A nanobody against a phage gp6-like head-tail connector protein

The target was a phage gp6-like head-tail connector protein from Bacilli, or possibly one domain of it.

Target sequence: MAEFITASELADELHIDQTPEELATLGALIKDASAIVRGSISPDLTEADALVKAPEQFNRLVGSVATSLYYDRALTNGFSHGQMIILQQITGIVKGGA

Starting nanobody: QVQLVESGGGLVQAGGSLRLSCAASGYTDSIYAMGWFRQAPGKEREGVAAMFLRVGLALYADSVKGRFTISRDKGKNTVYLQMDSLKPEDTATYYCAALDLSRGPGPYVHWGQGTQVTVSS

Co-folded model of the target and the binder:
Amino acid sequence: MAEFITASELADELHIDQTPEELATLGALIKDASAIVRGSISPDLTEADALVKAPEQFNRLVGSVATSLYYDRALTNGFSHGQMIILQQITGIVKGGA
Amino acid sequence: QVQLVESGGGLVQAGGSLRLSCAASGYTDSIYAMGWFRQAPGKEREGVAAMFLRVGLALYADSVKGRFTISRDKGKNTVYLQMDSLKPEDTATYYCAALDLSRGPGPYVHWGQGTQVTVSS
């Protein structure tokens, strides 16, 4: 099973220097992104359940939302079209019994 | 069919506080975030704070973090913006806005009419 995205992996993807400060920031944003994604599907959906049911889609969406938060801390643009597509895919998997 | 109504703006001295309210009404079941934006004359509208309602997660622009607090009434679609340690630079028209999953991907699609905040020196 895919492991959950880490701050170090996200920093590498974004070409961000991995100082302790940046890693702490990215870690917090990953936690926020996970909460936003799971809360947009169901208030009861845990991170563990999402990783079991839709590991690749959940990791991809969390990484994407954390990236949005890094550059737009108030998330003023909402979800992008691509983020909404993945969110709807996860919703179908989770609520459809997969 | 979603309506947002802001209140609580006004004139305040620097260092003072104001509390803005935004009440959402109408067909609100698919609203997943409510936020505050502001626009000063001659400037672009900027995001100030947002609340993801289902999880209670608050987000802030760096310029207001530590001074402003977004909150909500449990059981209602009402959000508040507590603005403390106000500066003249916070002077703007403040708008409430909402994200709506039923309207497709962002941006914010529901907007209030705005409330004026003026911070004097």
């Amino acid at each position: 099973m895919a492991e959950f995205i880490t701050a170090s992996e996200l920093a590498d993807e974004l070409h961000i220097d991995q100082t302790p400060e940046e890693l702490a920031t990215l870690g917090a944003l990953i936690k926020d992104a996970s909460a936003i994604v799971r809360g947009s599907i169901s208030p009861d959906l845990t991170e563990a359940d999402a990783l079991v049911k839709a590991p690749e889609q959940f990791n991809r969406l969390v990484g994407s939302v954390a990236t949005s938060l890094y550059y737009d801390r108030a998330l003023t643009n909402g979800f992008s079209h691509g983020q909404m597509i993945i969110l709807q895919q996860i919703t179908g998997i989770v609520k459809g019994g997969a | 069919q979603v309506q947002l109504v802001e209140s609580g703006g006004g004139l305040v001295q620097a260092g003072g506080s104001l509390r803005l309210s935004c009440a959402a009404s109408g067909y609100t079941d698919s609203i997943y975030a409510m936020g505050w934006f502001r626009q000063a004359p001659g400037k672009e509208r900027e995001g100030v704070a947002a609340m993801f309602l289902r999880v209670g997660l608050a987000l802030y622009a760096d310029s207001v973090k530590g001074r402003f607090t977004i909150s909500r009434d449990k059981g209602k679609n009402t959000v508040y913006l507590q603005m403390d340690s106000l500066k003249p630079e916070d002077t703007a028209t403040y708008y409430c806005a909402a994200l709506d999953l039923s309207r497709g991907p962002g941006p914010y699609v529901h907007w209030g009419q705005g409330t004026q905040v003026t911070v004097s020196s």

The site took in a helical stretch from Asp32 to Ser40, Leu69 and the loop from Arg73 to Phe79, and the helix around Met84. All structures and binding effects described here were predicted by computation, and none was measured experimentally.

At the start, the nanobody's CDR2 lay against the first stretch and target Leu69, Ala74 and Leu75. CDR1 met target Phe79, framework Phe37 met target Thr76, and CDR3 ran along the loop toward Met84. Each step made one or more swaps in the template, meaning the best nanobody so far. Numbering is sequential along each chain and follows no antibody scheme.

1. Arginine 103 in CDR3, which had no lasting contact with the target, was changed to lysine. Predicted binding was essentially unchanged, and the template stayed. Lysine found no partner either, as seemed reasonable for a conservative swap outside the contact surface.

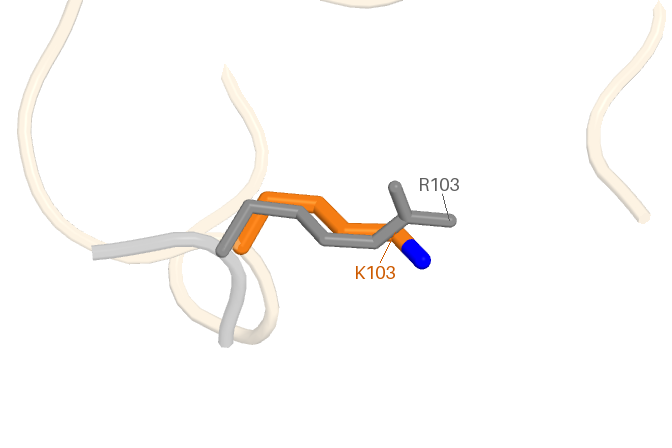
Arginine 103 to lysine, with the old side chain gray and the new one orange; target residues, blue in close-ups, are too distant to appear. Dashes in these pictures mark polar contacts in a single prediction; only those that persist from model to model count as bonds in the text.

2. Three CDR3 swaps came together: leucine 99 to isoleucine, arginine 103 to lysine and proline 107 to lysine. Leu99 had rested on target Gly78, Pro107 had grazed Asn77, and Arg103 had no steady partner. The calculation strongly favored the combination, which became the template. Lys107 hydrogen-bonded to the backbone of target Asn77 and Phe79, while Ile99 only brushed Gly78 and Lys103 stayed free. Elsewhere, binder Tyr32 gained hydrogen bonds to the backbone of target Ile36 and Ser40 and packed against Gly39, while binder Pro105 lost its packing on His81 and Met84. The new hydrogen bonds probably helped, but no single swap could be credited.

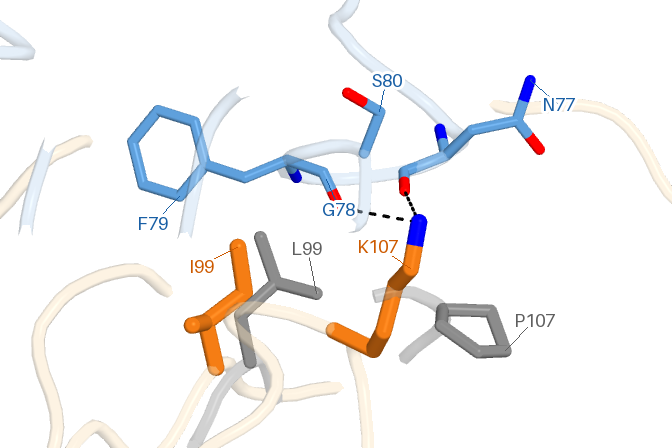
Proline 107 to lysine and leucine 99 to isoleucine, beside target Asn77, Gly78, Phe79 and Ser80.

3. Lysine 107, bonded to the backbone of target Asn77 and Phe79, was changed to glutamine. Predicted binding was reduced, so lysine stayed. Glutamine made the same bonds, leaving the difference unexplained by the contacts.

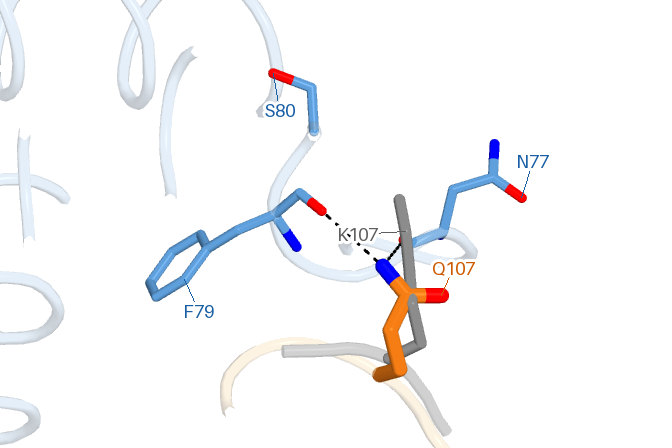
Lysine 107 to glutamine, with target Asn77, Phe79 and Ser80.

4. In CDR2, phenylalanine 52 was changed to tyrosine. Its ring had lain against target Ile36 and Leu75. By the model, this variant was less likely to bind, and it was dropped. Tyrosine kept Ile36 but lost Leu75, although binder Pro105 regained target Met84. The added hydroxyl may have been awkward in this hydrophobic patch.

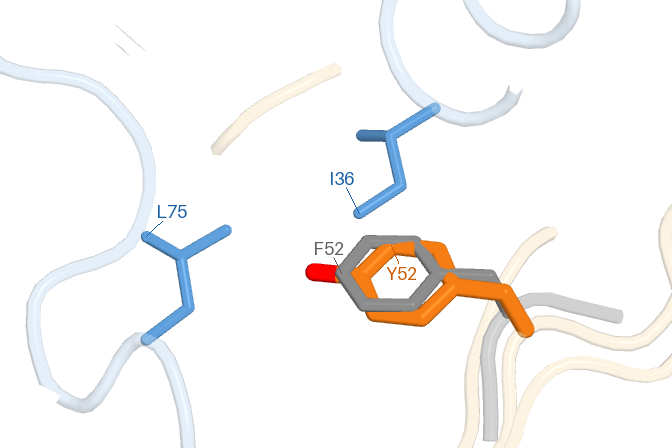
Phenylalanine 52 to tyrosine, with target Ile36 and Leu75.

5. Glycine 106 in CDR3, which shared a backbone-to-backbone hydrogen bond with target Phe79, was changed to methionine. Predicted binding improved, and the swap was carried forward. Methionine kept that bond and packed against target Ser40, Phe79 and Met84, while binder Arg54 gained contact with Pro43. The flexible, nonpolar side chain probably filled space that glycine had left empty.

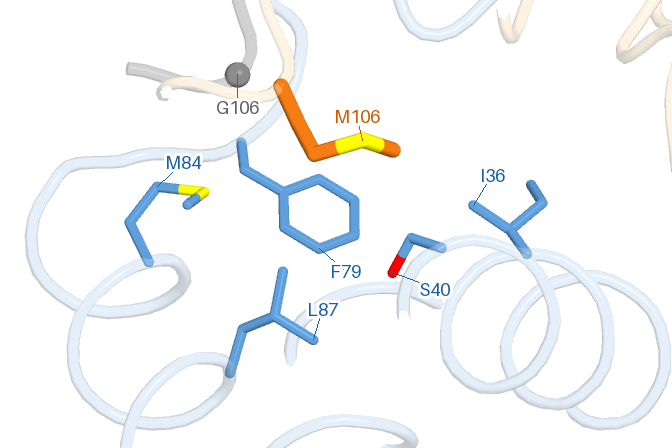
Glycine 106 to methionine, among target Ile36, Ser40, Phe79, Met84 and Leu87.

6. Tyrosine 32 in CDR1 was changed to isoleucine. It had hydrogen-bonded to the backbone of target Ile36 and Ser40 and lain against Gly39 and Ser40. The calculation strongly disfavored the swap, and tyrosine stayed. Isoleucine only grazed Ser40, presumably because it lacked both the reach of the ring and a hydroxyl for bonding.

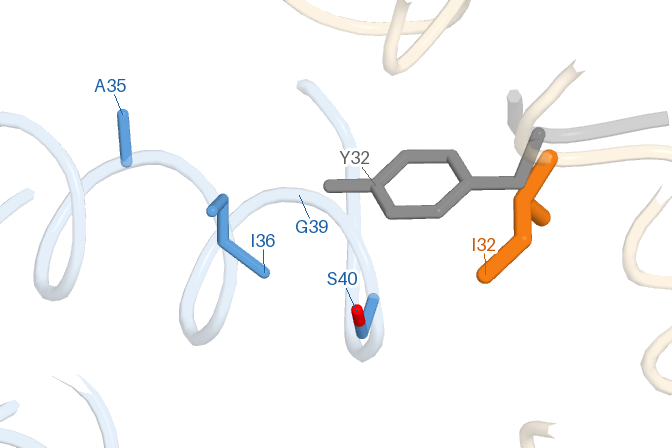
Tyrosine 32 to isoleucine, with target Ala35, Ile36, Gly39 and Ser40.

7. The same tyrosine 32, seated on the target helix at Ile36, Gly39 and Ser40, was changed to serine. Predicted binding was greatly reduced, and the template was kept. Serine made no stable contact. Binder Val55 picked up target Ala35, but binder Met106 lost Ser40 and Lys107 lost its bond to Asn77. A hydroxyl on so short a side chain apparently could not substitute for tyrosine's.

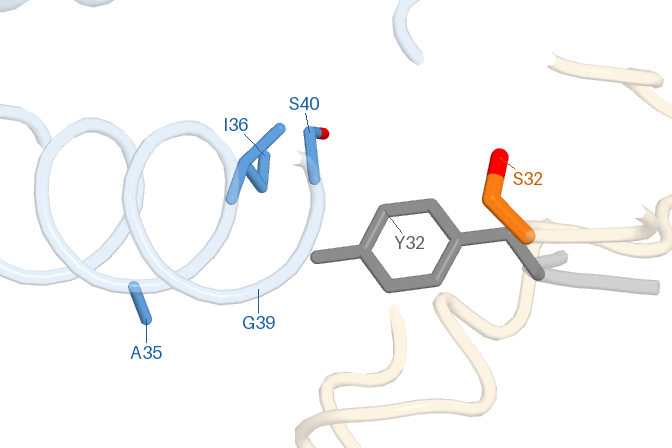
Tyrosine 32 to serine, with target Ala35, Ile36, Gly39 and Ser40.

8. Proline 105 in CDR3, by then only brushing target Met84, was changed to asparagine. The variant was more likely to bind, by the model, and became the template. Asparagine touched Met84 just as lightly, while binder Tyr32 gained packing on target Ile36. The local contacts did not explain the gain, though removing proline's backbone constraint may have let the loop settle.

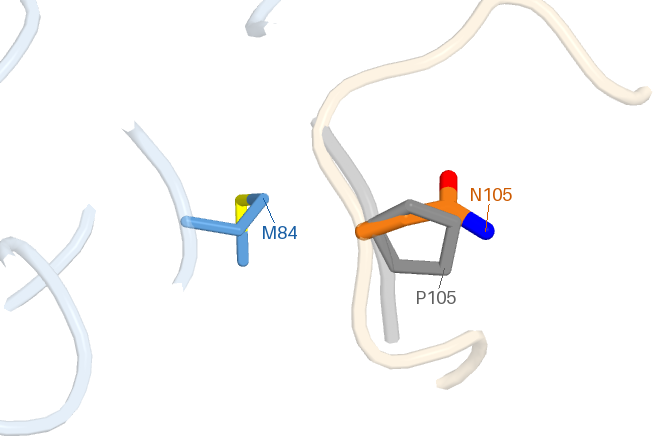
Proline 105 to asparagine, beside target Met84.

9. Tyrosine 108 in CDR3, in light contact with target Ala74, Leu75 and Thr76, was changed to isoleucine. This swap was strongly disfavored by the calculation and discarded. The nanobody could no longer be placed reliably on the target, which suggested that tyrosine did more than its faint contacts implied.

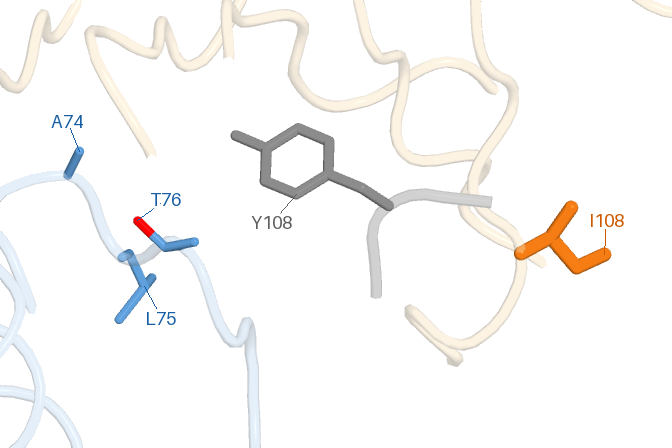
Tyrosine 108 to isoleucine, overlaid on the template's pose with target Ala74, Leu75 and Thr76.

10. CDR2 received three swaps: alanine 50 to tyrosine, phenylalanine 52 to arginine and arginine 54 to leucine. Ala50 had grazed target Ala74, Phe52 had covered Ile36 and Leu75, and Arg54 had bonded to the Gly39 backbone while resting on Gly39 and Pro43. Predicted binding fell sharply, and none was kept. No trustworthy arrangement of the complex emerged. Crowding at 50, a charge in the hydrophobic patch or loss of the Arg54 bond could each have contributed.

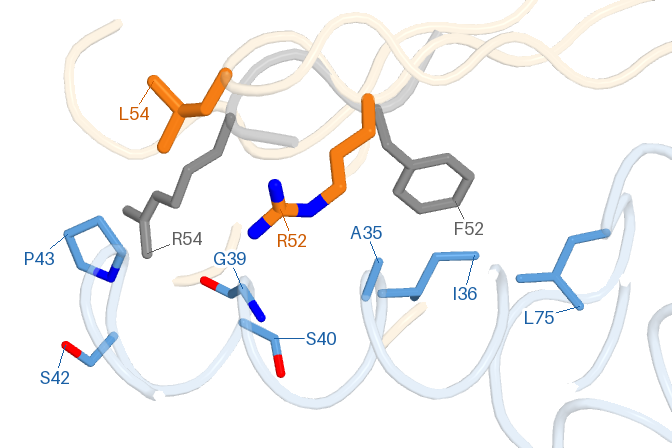
Arginine 54 to leucine and phenylalanine 52 to arginine, overlaid on the template's pose near target Ile36, Gly39, Pro43 and Leu75.

11. Tyrosine 108, at the edge of target Ala74, Leu75 and Thr76, was changed to glutamine. The model made this variant much less likely to bind, so tyrosine remained. With the binding geometry uncertain, no new contacts could be read. A flexible polar side chain seemed unable to replace the ring.

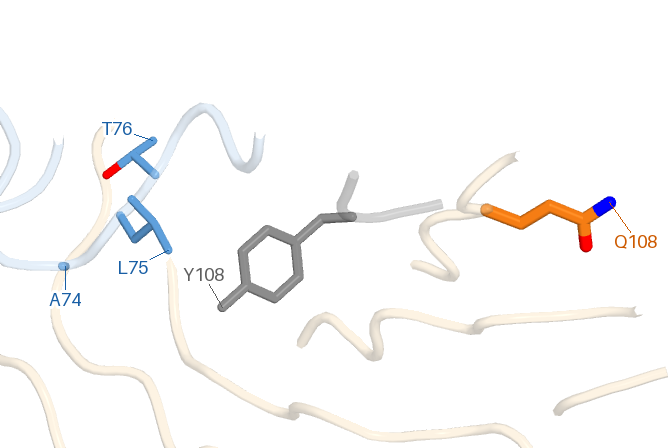
Tyrosine 108 to glutamine, overlaid on the template's pose with target Ala74, Leu75 and Thr76.

12. Phenylalanine 52, lying on target Ile36 and Leu75, was changed to tryptophan. The calculation disfavored it, and the template stood. Tryptophan retained both partners, and binder Tyr108 gained packing on target Thr76, so the contacts gave no clear reason. The larger ring may have fitted less comfortably.

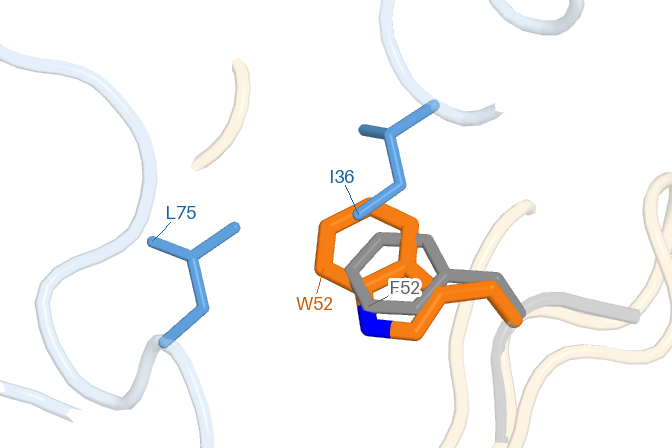
Phenylalanine 52 to tryptophan, with target Ile36 and Leu75.

13. This step combined leucine 57 to methionine and leucine 59 to tyrosine in CDR2 with glycine 104 to serine in CDR3. On the target, Leu57 had contacted Asp32 and Ile36, Leu59 had contacted Leu69 and Ala74, and Gly104 had skimmed Met84 and Gln88. Predicted binding was much reduced, and the set was dropped. Met57 kept only Asp32, and Ser104 just brushed Gln88. Tyr59 hydrogen-bonded to Asp32 and packed on Ile36 and Leu69, leaving Ala74. Binder Lys65 came near the like charge of target Arg73, and binder Lys107 lost its bond to Asn77. The interface seemed to have shifted, though no one swap could be blamed.

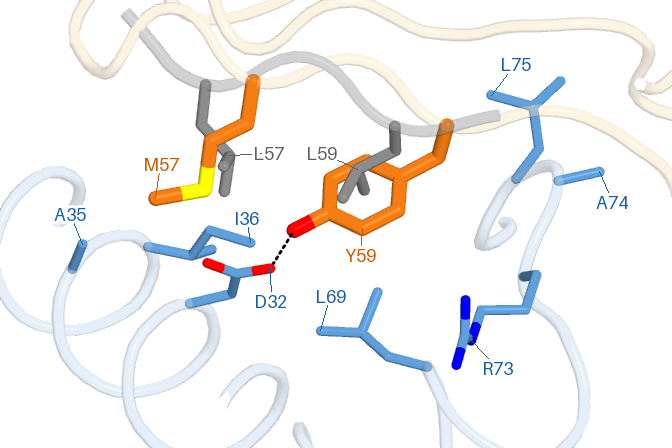
Leucine 59 to tyrosine and leucine 57 to methionine, near target Asp32, Ile36, Leu69, Arg73 and Ala74.

14. Tyrosine 32 was changed to tryptophan. It had packed on target Ile36, Gly39 and Ser40 and bonded to the backbone of Ile36 and Ser40. The swap was strongly disfavored by the calculation and left behind. Tryptophan preserved the packing and hydrogen-bonded to Ser40, but the bonds to the backbone disappeared, and binder Arg54 lost its hold on target Gly39 and Pro43. Aromatic bulk was apparently insufficient without tyrosine's well-placed hydroxyl.

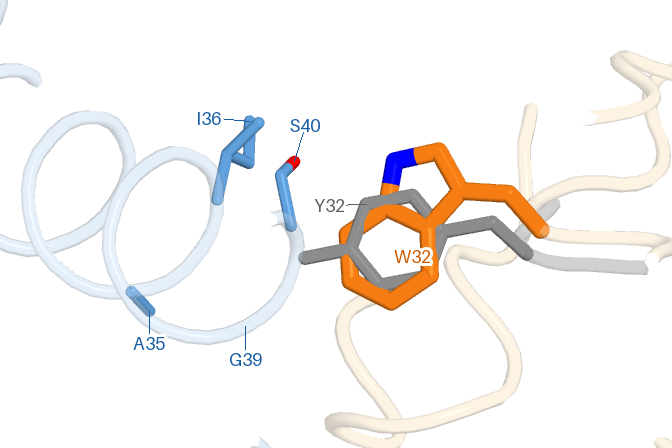
Tyrosine 32 to tryptophan, with target Ala35, Ile36, Gly39 and Ser40.

15. Leucine 57, resting against target Asp32 and Ile36, was changed to asparagine. Binding became far less likely, by the model, and leucine stayed. Asparagine hydrogen-bonded to Asp32 but gave up Ile36. A polar bond that competed with water was probably poor compensation for hydrophobic packing.

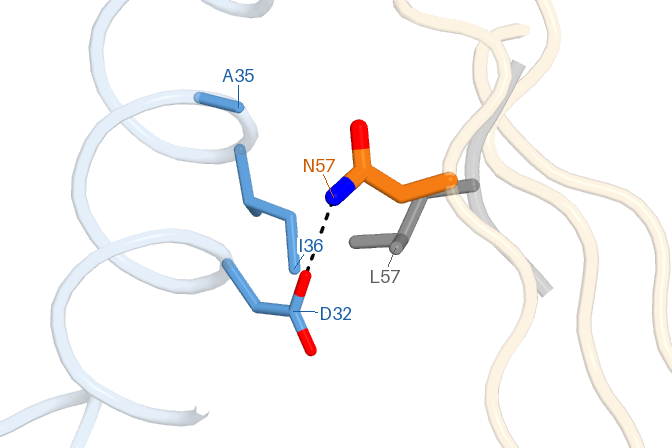
Leucine 57 to asparagine, with target Asp32, Ala35 and Ile36.

16. Leucine 59, which sat against target Leu69 and Ala74, was changed to phenylalanine. Predicted binding dropped steeply, so the template was retained. The ring kept Leu69 but traded Ala74 for target Asp32 and Ile36. Binder Lys65 again approached target Arg73, and binder Arg54 lost Pro43. The resemblance to step 13 suggested that a ring here shifted the nanobody and brought positive charges together.

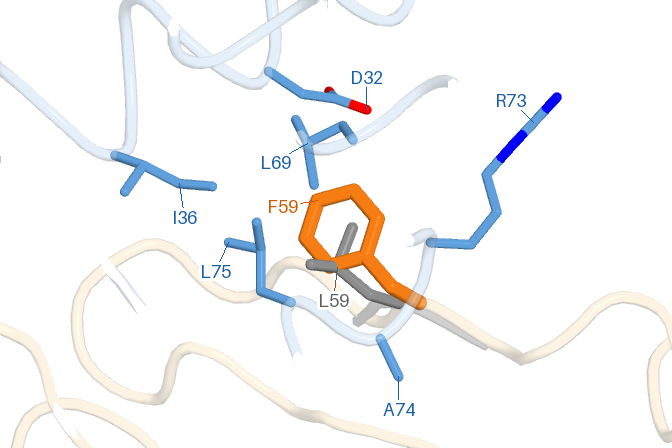
Leucine 59 to phenylalanine, near target Asp32, Ile36, Leu69, Arg73 and Ala74.

17. Leucine 57, the neighbor of target Asp32 and Ile36, was changed to glutamate. The calculation heavily disfavored this swap, which was not kept. Glutamate contacted Asp32 and Ala35, lost Ile36 and set its negative charge beside that of Asp32. Repulsion probably added to the cost of the lost hydrophobic contact.

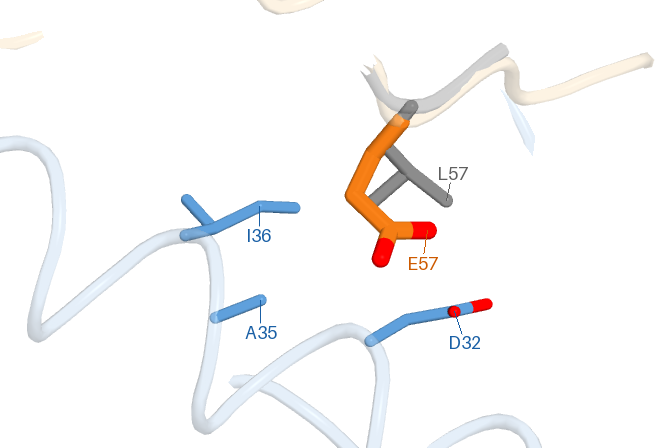
Leucine 57 to glutamate, with target Asp32, Ala35 and Ile36.

18. Phenylalanine 52, spanning target Ile36 and Leu75, was changed to proline. By the model, the variant was far less likely to bind, and it was set aside. It yielded no dependable bound structure. Proline probably could not span the patch and may also have distorted CDR2.

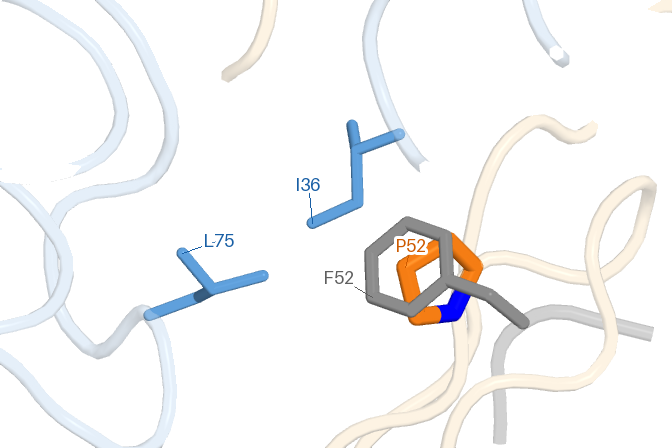
Phenylalanine 52 to proline, with target Ile36 and Leu75.

19. Tyrosine 108, lightly touching target Ala74, Leu75 and Thr76, was changed to histidine. Predicted binding was greatly reduced, and tyrosine was kept. The nanobody's placement was again uncertain, even with an aromatic replacement. Tyrosine may have supported the shape of CDR3, but its target contacts did not account for this sensitivity.

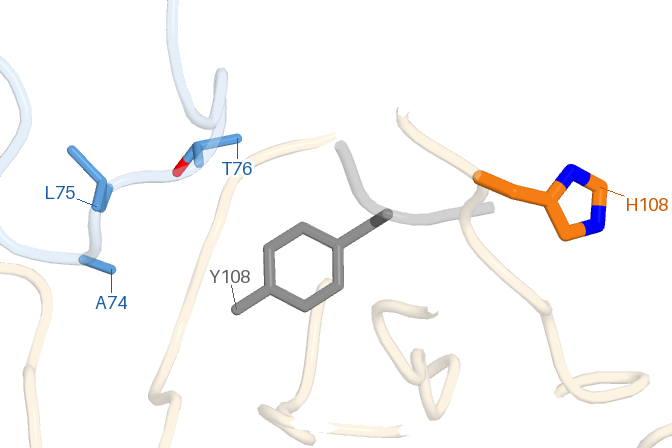
Tyrosine 108 to histidine, overlaid on the template's pose with target Ala74, Leu75 and Thr76.

The best design overall was the template from step 8, carrying Ile99, Lys103, Asn105, Met106 and Lys107, all in CDR3. Its predicted binding was much improved over the start, and its interface was modelled with confidence.

Final nanobody: QVQLVESGGGLVQAGGSLRLSCAASGYTDSIYAMGWFRQAPGKEREGVAAMFLRVGLALYADSVKGRFTISRDKGKNTVYLQMDSLKPEDTATYYCAAIDLSKGNMKYVHWGQGTQVTVSS

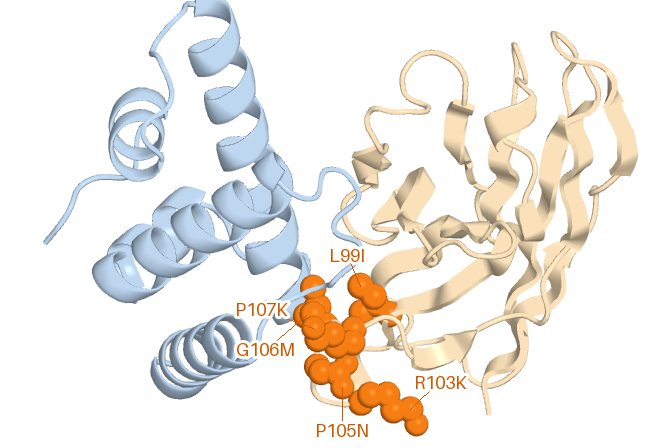
The whole final complex, with the target pale blue, the binder pale orange and the side chains that differ from the start as orange spheres.

Taken together, the predictions favored a binder that hydrogen-bonded to the target's backbone and covered its hydrophobic patches with closely sized side chains. On the target helix, that meant tyrosine at binder position 32, reaching the backbone of Ile36 and Ser40, with Arg54 alongside at Gly39 and Pro43. In CDR2 it meant phenylalanine at 52 across target Ile36 and Leu75, leucine at 57 against Ile36, and leucine at 59 against Leu69 and Ala74. In CDR3, the model preferred methionine at 106 among target Ser40, Phe79 and Met84, lysine at 107 by the backbone of Asn77 and Phe79, asparagine over proline at 105, and tyrosine at 108 despite its light contacts. The predictions argued against replacing either tyrosine, enlarging or removing the ring at 52, putting a polar or acidic residue at 57, or placing an aromatic ring at 59.